The starting design is a 64-residue minibinder that lays two helices across a largely helical surface of subunit R of a type I restriction-modification system from Gracilibacillus boraciitolerans.

Target sequence: MAALGKFRLFAETMTKYILAFEEVDEPYGMSQVDRLRLLYQEQVLSRSINELFQMIRMSGNKATHEALYGTVEEAKIIHRTAYQLATWYMEVYGDWNFEVPPPIKTQKILN

Starting binder: MDLTEEEMKEELEQAIIWFERLLEKKEKELEETKKKGKEISRRLLLKIEMAKAMIEIAKEIKNA

Computed backbone of the complex, before any changes:
């Protein structure tokens, strides 16, 4: 569960910097759900990216993820989700001259 | 297709590498800007600070 909290911090930190980068006003005390709503309304996030952030925001919540709550499978899903968000961030906000290597799992045996 | 703990760590390390490369590149841009003039963009500073924060958090996750 401690690892899931760090993944939520990862996503929250990312969205806070995205808000600052896009010069979108962030009222004091804004929650992650509010940040995601605003970024989606401003068309900074696609629907698919917003869903990835929502998965991380709701991770570790028994009421939301009762079947996966506290499981190794939830941790695996959240790890992959964070990696996808990092990839997306580098594609959008990274340097276009920076070559993003293919995902490591594609280079490793997936079977 | 299931991810192993090793594969998850490797993906996290790859993300750290991406942010570290971005940080290195942007810090060089900052140093060059300082030497040539004082037109340091807000976007450049934000990219540097973002990269530092994401690296720190990702390393904490990797070492947890």
């Amino acid at each position: 569960m401690a690892a899931l909290g760090k993944f939520r911090l990862f996503a929250e930190t990312m969205t806070k910097y995205i808000l600052a980068f896009e010069e979108v006003d962030e009222p004091y005390g804004m929650s992650q759900v509010d940040r995601l709503r605003l970024l989606y309304q401003e068309q900074v996030l696609s629907r698919s990216i917003n869903e990835l952030f929502q998965m991380i925001r709701m991770s570790g919540n028994k009421a939301t993820h009762e079947a996966l709550y506290g499981t190794v499978e939830e941790a695996k899903i959240i790890h992959r989700t964070a990696y996808q968000l990092a990839t997306w961030y580098m594609e959008v906000y990274g340097d276009w001259n920076f070559e993003v290597p293919p995902p490591i799992k594609t280079q490793k045996i997936l079977n | 297709m299931d991810l192993t703990e090793e594969e998850m760590k490797e993906e996290l390390e790859q993300a750290i590498i991406w942010f570290e490369r971005l940080l290195e590149k942007k810090e060089k841009e900052l140093e060059e800007t300082k030497k040539k003039g004082k037109e340091i963009s807000r976007r450049l500073l934000l990219k540097i600070e973002m990269a530092k924060a994401m690296i720190e958090i990702a390393k904490e996750i990797k070492n947890a």

Helix 1 runs past target residues H79, Y83 and M90 toward the loop carrying D95, while helix 2 covers the target's F10, Y17 and F21. All structures and outcomes here are computed, and none has been checked by experiment. Residues belong to the binder unless assigned to the target, and each mutant is compared with the parent sequence, the best design so far.

The first mutant is R43->Q + M50->G, in helix 2. R43 rests on target F21, and M50 on target M14, Y17 and Y89. The pair is predicted to boost binding and is kept. Q43 stays on target F21 and hydrogen-bonds to its backbone, G50 only grazes target Y17, and F19 gains target F10 and A86. Removing bulk may let the helices settle differently, though neither mutation can be credited alone.

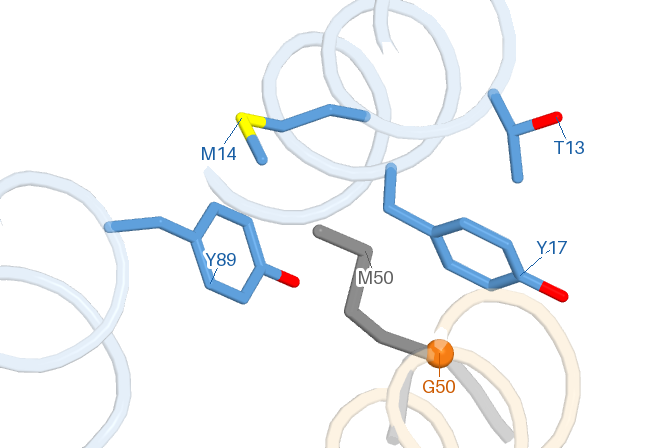
M50->G near target T13, M14, Y17 and Y89, with the old side chain gray, the new residue orange and target residues blue. The close-ups each come from a single predicted structure, whose polar contacts are dashed; the description keeps to bonds found in a majority of the models.

K47->L replaces a helix 2 lysine that touches target F21 and forms a salt bridge with target D95. The mutant is superior by the score and becomes the parent sequence. L47 lies against target F21 and Y93, suggesting that these aromatic rings reward a nonpolar neighbor enough to offset the lost charge pair.

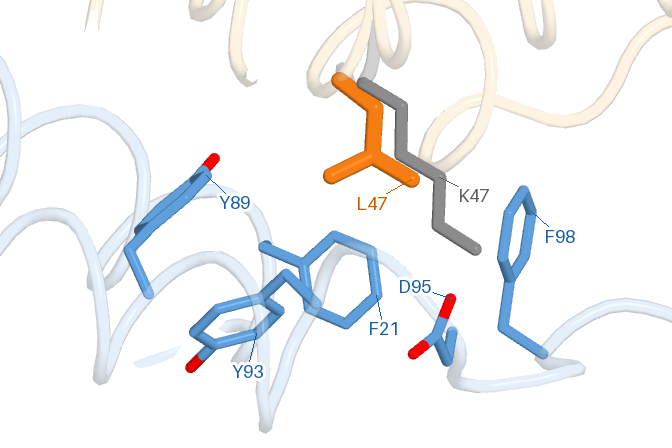
K47->L with target F21, Y93 and D95.

In helix 1, E11->F + W18->M changes a glutamate that pairs with target R80 and touches Y83, and a tryptophan lying on target Y83, T87 and M90. Predicted binding improves, so both carry forward. F11 contacts target H79, R80, Y83 and I104, while M18 keeps the tryptophan's partners and adds target A86. Wider nonpolar coverage, a more flexible fit, or both could be responsible.

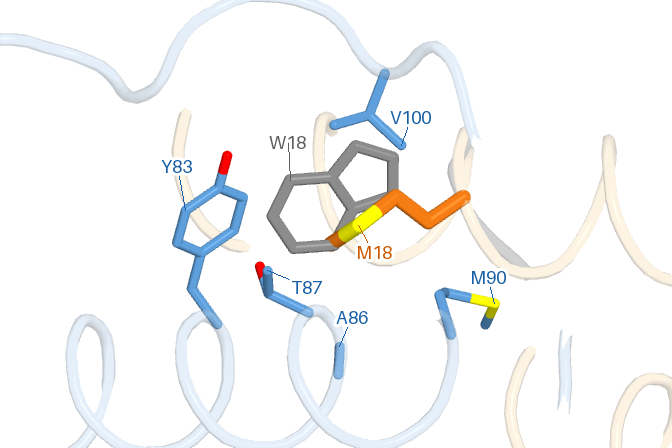
W18->M near target Y83, A86, T87 and M90, with the old binder overlaid on the new pose.

A51->Y + M54->I alters helix 2, where A51 has no stable partner and M54 meets target F10, M14 and Y89. This combination is inferior by the score and is dropped. Y51 reaches target Y89 and hydrogen-bonds to the backbone of target Y93, and I54 retains the methionine's partners. Far away, T4 and E7 lose their hold on target K76, so the added contacts may come with a shift in the binder's seating.

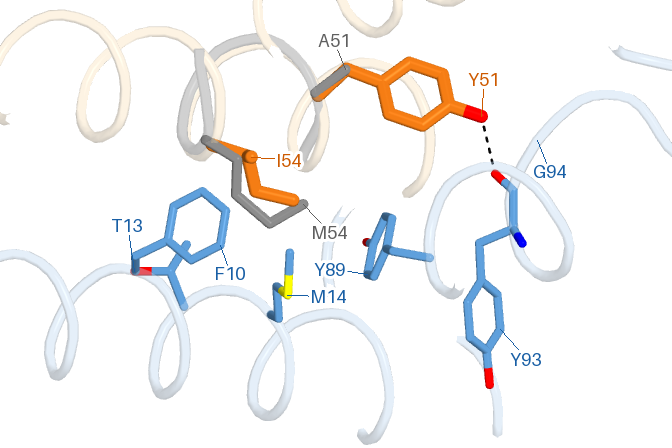
A51->Y + M54->I among target F10, M14, Y89 and Y93.

Q43->K + A51->Y pairs the same alanine substitution with a change to Q43, which now touches target F21 and hydrogen-bonds to target E23. The mutations are predicted to diminish binding, and the parent sequence stands. Y51 repeats its contacts, K43 keeps only target F21, and E7 again loses its salt bridge to target K76. Suspicion falls on the tyrosine, which both mutants share.

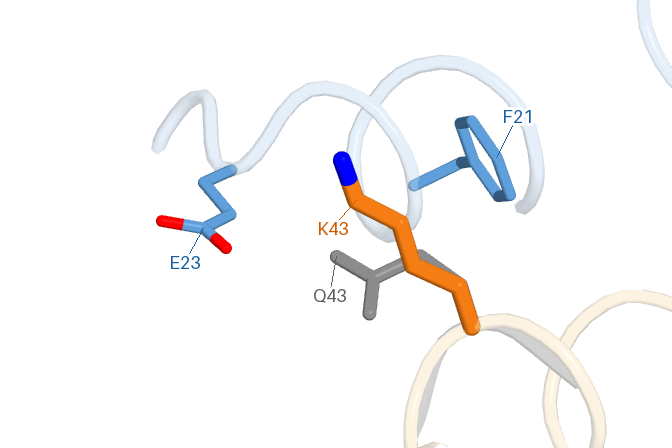
Q43->K beside target F21 and E23.

K25->N + Q43->K replaces that glutamine again, along with a helix 1 lysine salt-bridged to target D95. The score is essentially unchanged, and neither mutation is adopted. N25 makes no lasting contact, and K43 lacks the hydrogen bond to target E23. These polar links to target loops may be worth little because water competes for them.

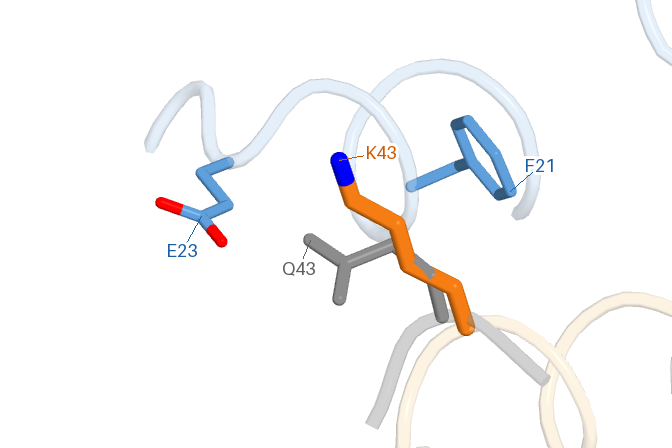
Q43->K, from the pair with K25->N, near target F21 and E23.

L12->G removes a helix 1 side chain that touches target F7 and H79. Predicted binding holds level, and the parent sequence keeps its leucine. G12 has no steady partner, while contacts near the binder's N terminus rearrange. The leucine appears dispensable despite being at the interface.

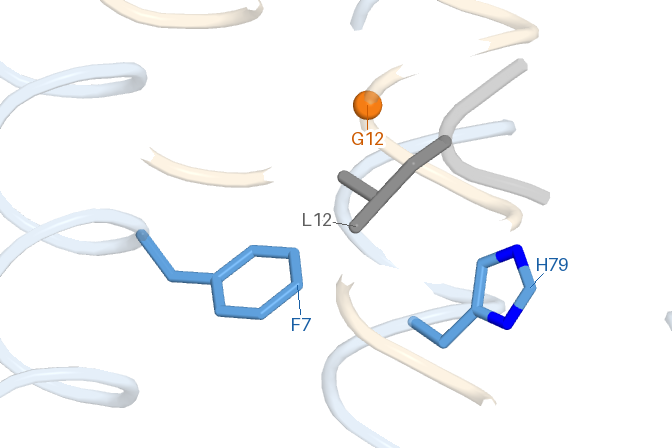
L12->G with target F7 and H79.

M54->I now appears alone, at the methionine lying against target F10, M14 and Y89. It is inferior by the score and is discarded. I54 touches the same residues, but F19 loses target F10 and Q43 loses its bond to target E23. Isoleucine branches close to the backbone and probably fits this site less comfortably than flexible methionine.

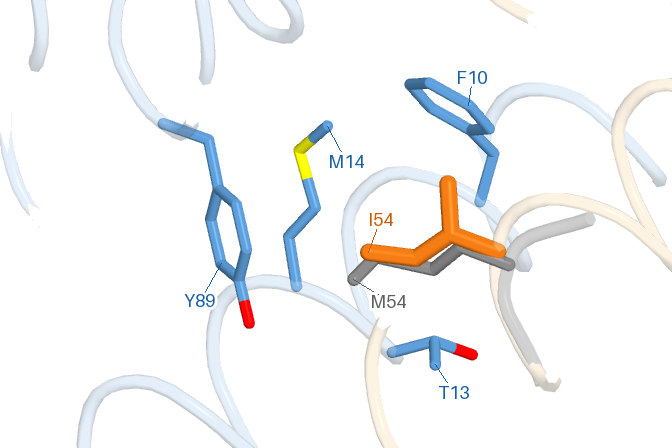
M54->I among target F10, T13, M14 and Y89.

Q43->K by itself exchanges the glutamine that contacts target F21 and E23. The mutant scores about the same as the parent sequence and is not retained. K43 still leans on target F21, so the hydrogen bond seems optional. This also points to A51->Y as the likely liability in their earlier pairing.

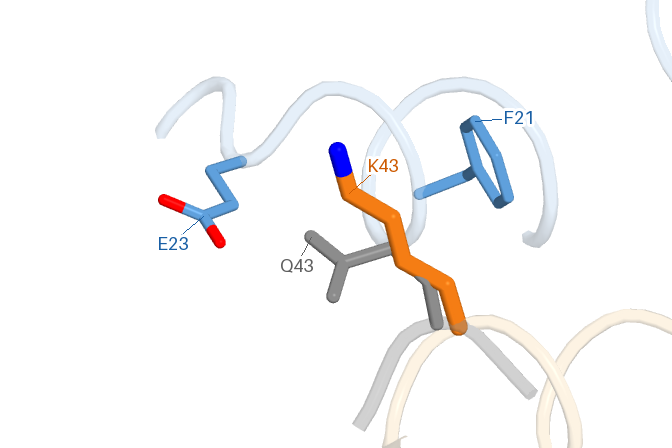
The single mutation Q43->K beside target F21 and E23.

E13->Q + L22->A changes two helix 1 residues: E13 has no regular target contact, and L22 touches target M90 and G94. Together they are predicted to diminish binding and are set aside. Q13 remains unengaged, while A22 reaches only target M90. Reduced packing at position 22 is the more plausible cause.

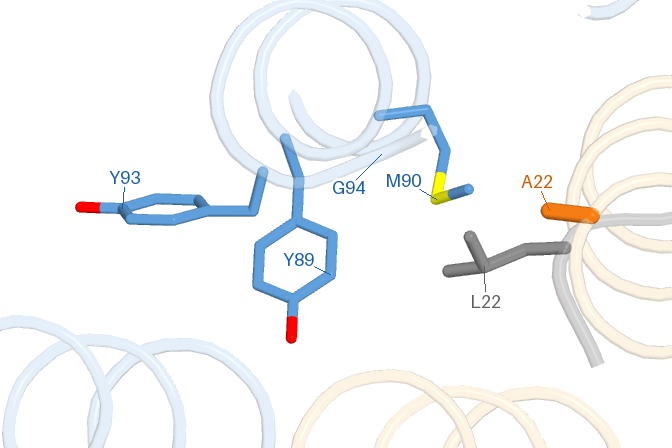
L22->A near target Y89, M90, Y93 and G94.

R21->A + L22->I varies the same leucine and its neighbor, an arginine hydrogen-bonded to the backbone of target E99. By the score the result is inferior, leaving the parent sequence in place. Both new residues touch target F98, and I22 keeps target M90 but not G94. The missing hydrogen bond or the altered shape at position 22 could each explain the decline.

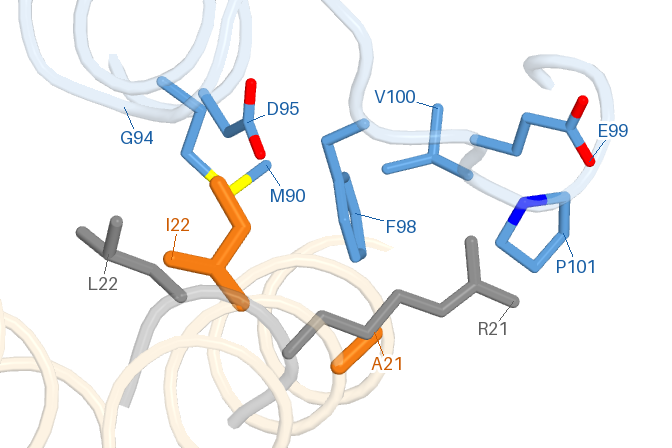
R21->A + L22->I with target M90, G94, F98 and E99.

L22->A alone shortens the side chain spanning target M90 and G94. Predicted binding falls, so leucine stays. A22 holds only target M90, and although L47 picks up target M90 and G94, that apparently does not compensate. Leucine's reach and shape seem to matter where this target helix ends.

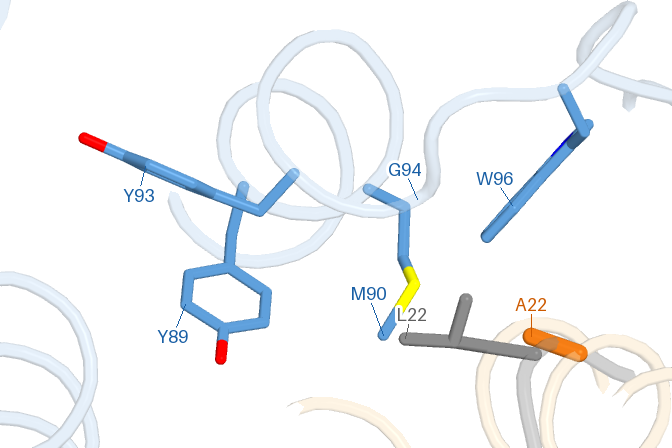
The single mutation L22->A near target M90, Y93, G94 and W96.

A15->I enlarges a helix 1 residue that only brushes target Y83 and A86. The mutation is predicted to boost binding and joins the parent sequence. I15 nestles against target F10, A82, Y83 and A86. It probably fills a hydrophobic space between two target helices that alanine leaves open.

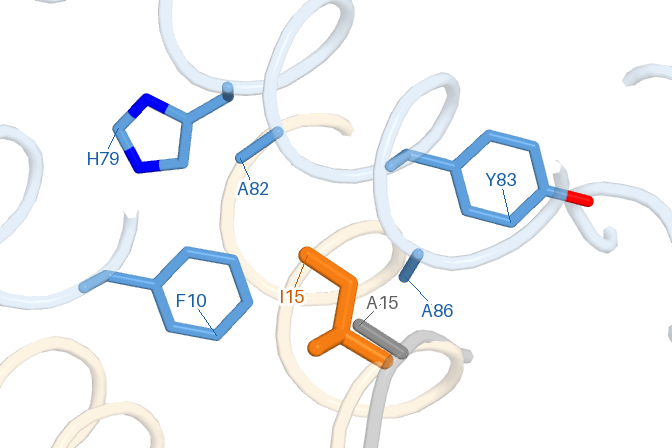
A15->I among target F10, A82, Y83 and A86.

E10->F + F11->L acts earlier in helix 1, where E10 touches target I104 and F11 covers target H79, R80 and Y83. No appreciable change in score follows, and the pair is left behind. F10 of the binder still meets target I104, while L11 keeps the ring's partners and also reaches that isoleucine. Position 11 may not require an aromatic side chain.

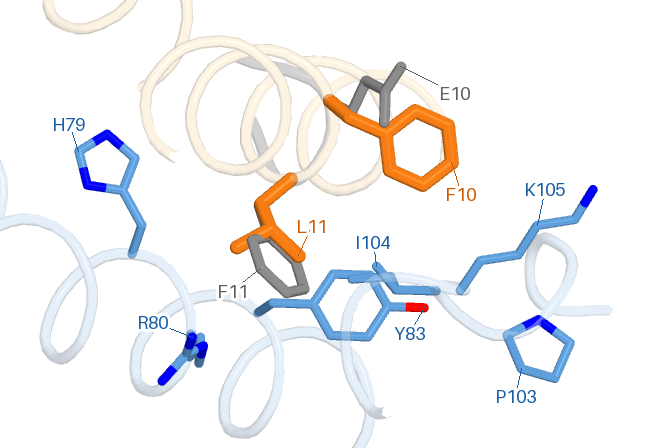
E10->F + F11->L with target H79, R80, Y83 and I104.

E10->I puts a branched hydrophobe in place of the glutamate beside target I104. The mutant is comparable by the score, and E10 remains. I10 simply touches the same residue, suggesting that this spot offers little extra surface to bury.

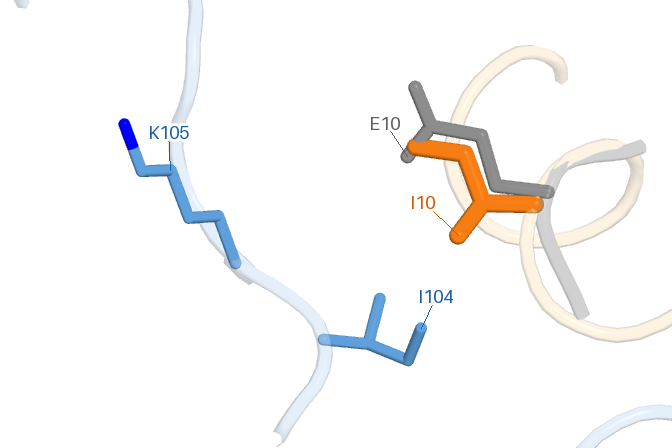
E10->I beside target I104 and K105.

L46->K introduces a charge in helix 2, where leucine lies across target Y17, A20 and F21. Binding is predicted to stay much the same, and the mutation is not taken up. K46 contacts only target A20. The contacts do not explain why losing the aromatic partners costs so little.

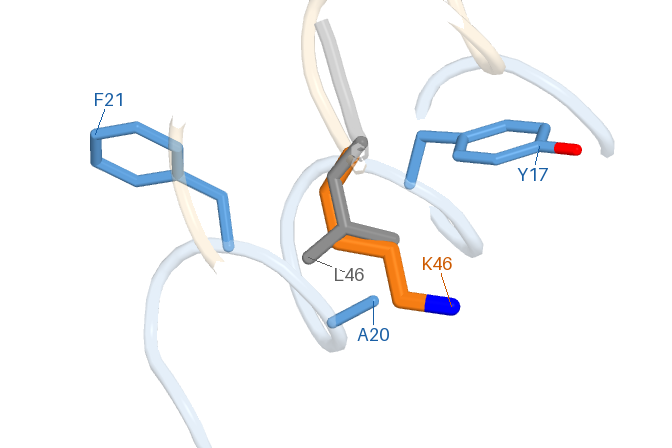
L46->K near target Y17, A20 and F21.

E6->R reverses a charge near the start of helix 1, at a residue with no persistent target contact. This is neutral by the score, and the parent sequence is retained. R6 reaches target I109, a contact that is probably too peripheral to matter.

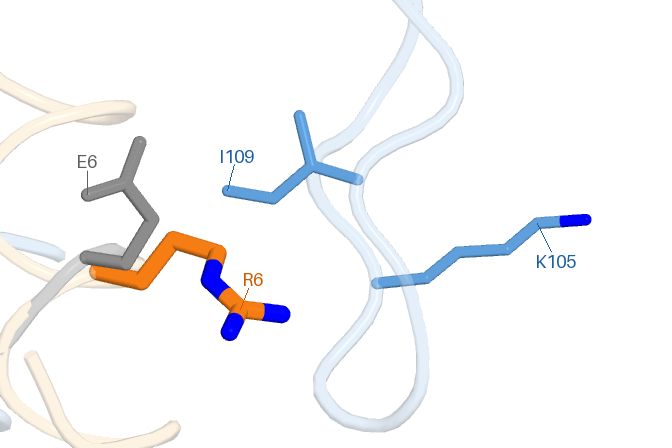
E6->R with target K105 and I109.

The best design overall carries E11->F + A15->I + W18->M + R43->Q + K47->L + M50->G. It is far superior to the starting design by the score, and its interface is predicted with confidence.

Final binder: MDLTEEEMKEFLEQIIIMFERLLEKKEKELEETKKKGKEISRQLLLLIEGAKAMIEIAKEIKNA

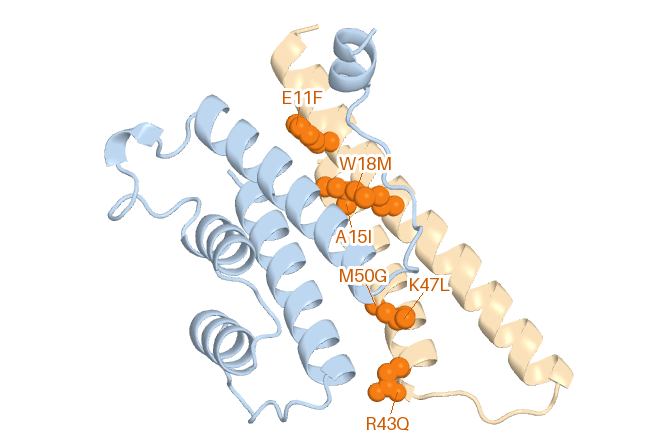
The final complex, with the target pale blue, the binder pale orange and side chains that differ from the start as orange spheres.

For this target, the predictions favor a well-fitted nonpolar face spread over both helices. The clearest preferences are isoleucine at 15 between target F10 and Y83, leucine at 22 against target M90, leucine at 47 beside target F21, and unbranched methionine at 54 against target F10 and M14. A large hydrophobe at 11 with methionine at 18 is favored as a pair around target Y83, as is glutamine at 43 with glycine at 50 in helix 2. F19, I57 and I61 extend the modelled nonpolar face, although they are never varied.

The predictions argue against shrinking position 22, placing isoleucine at 54 and, probably, putting a bulky tyrosine at 51. They are largely indifferent to the substitutions tried at 6, 10, 12, 25 and 46, and to lysine in place of glutamine at 43. Side-chain shape in the hydrophobic center appears to do more for predicted binding than extra contacts at the rim.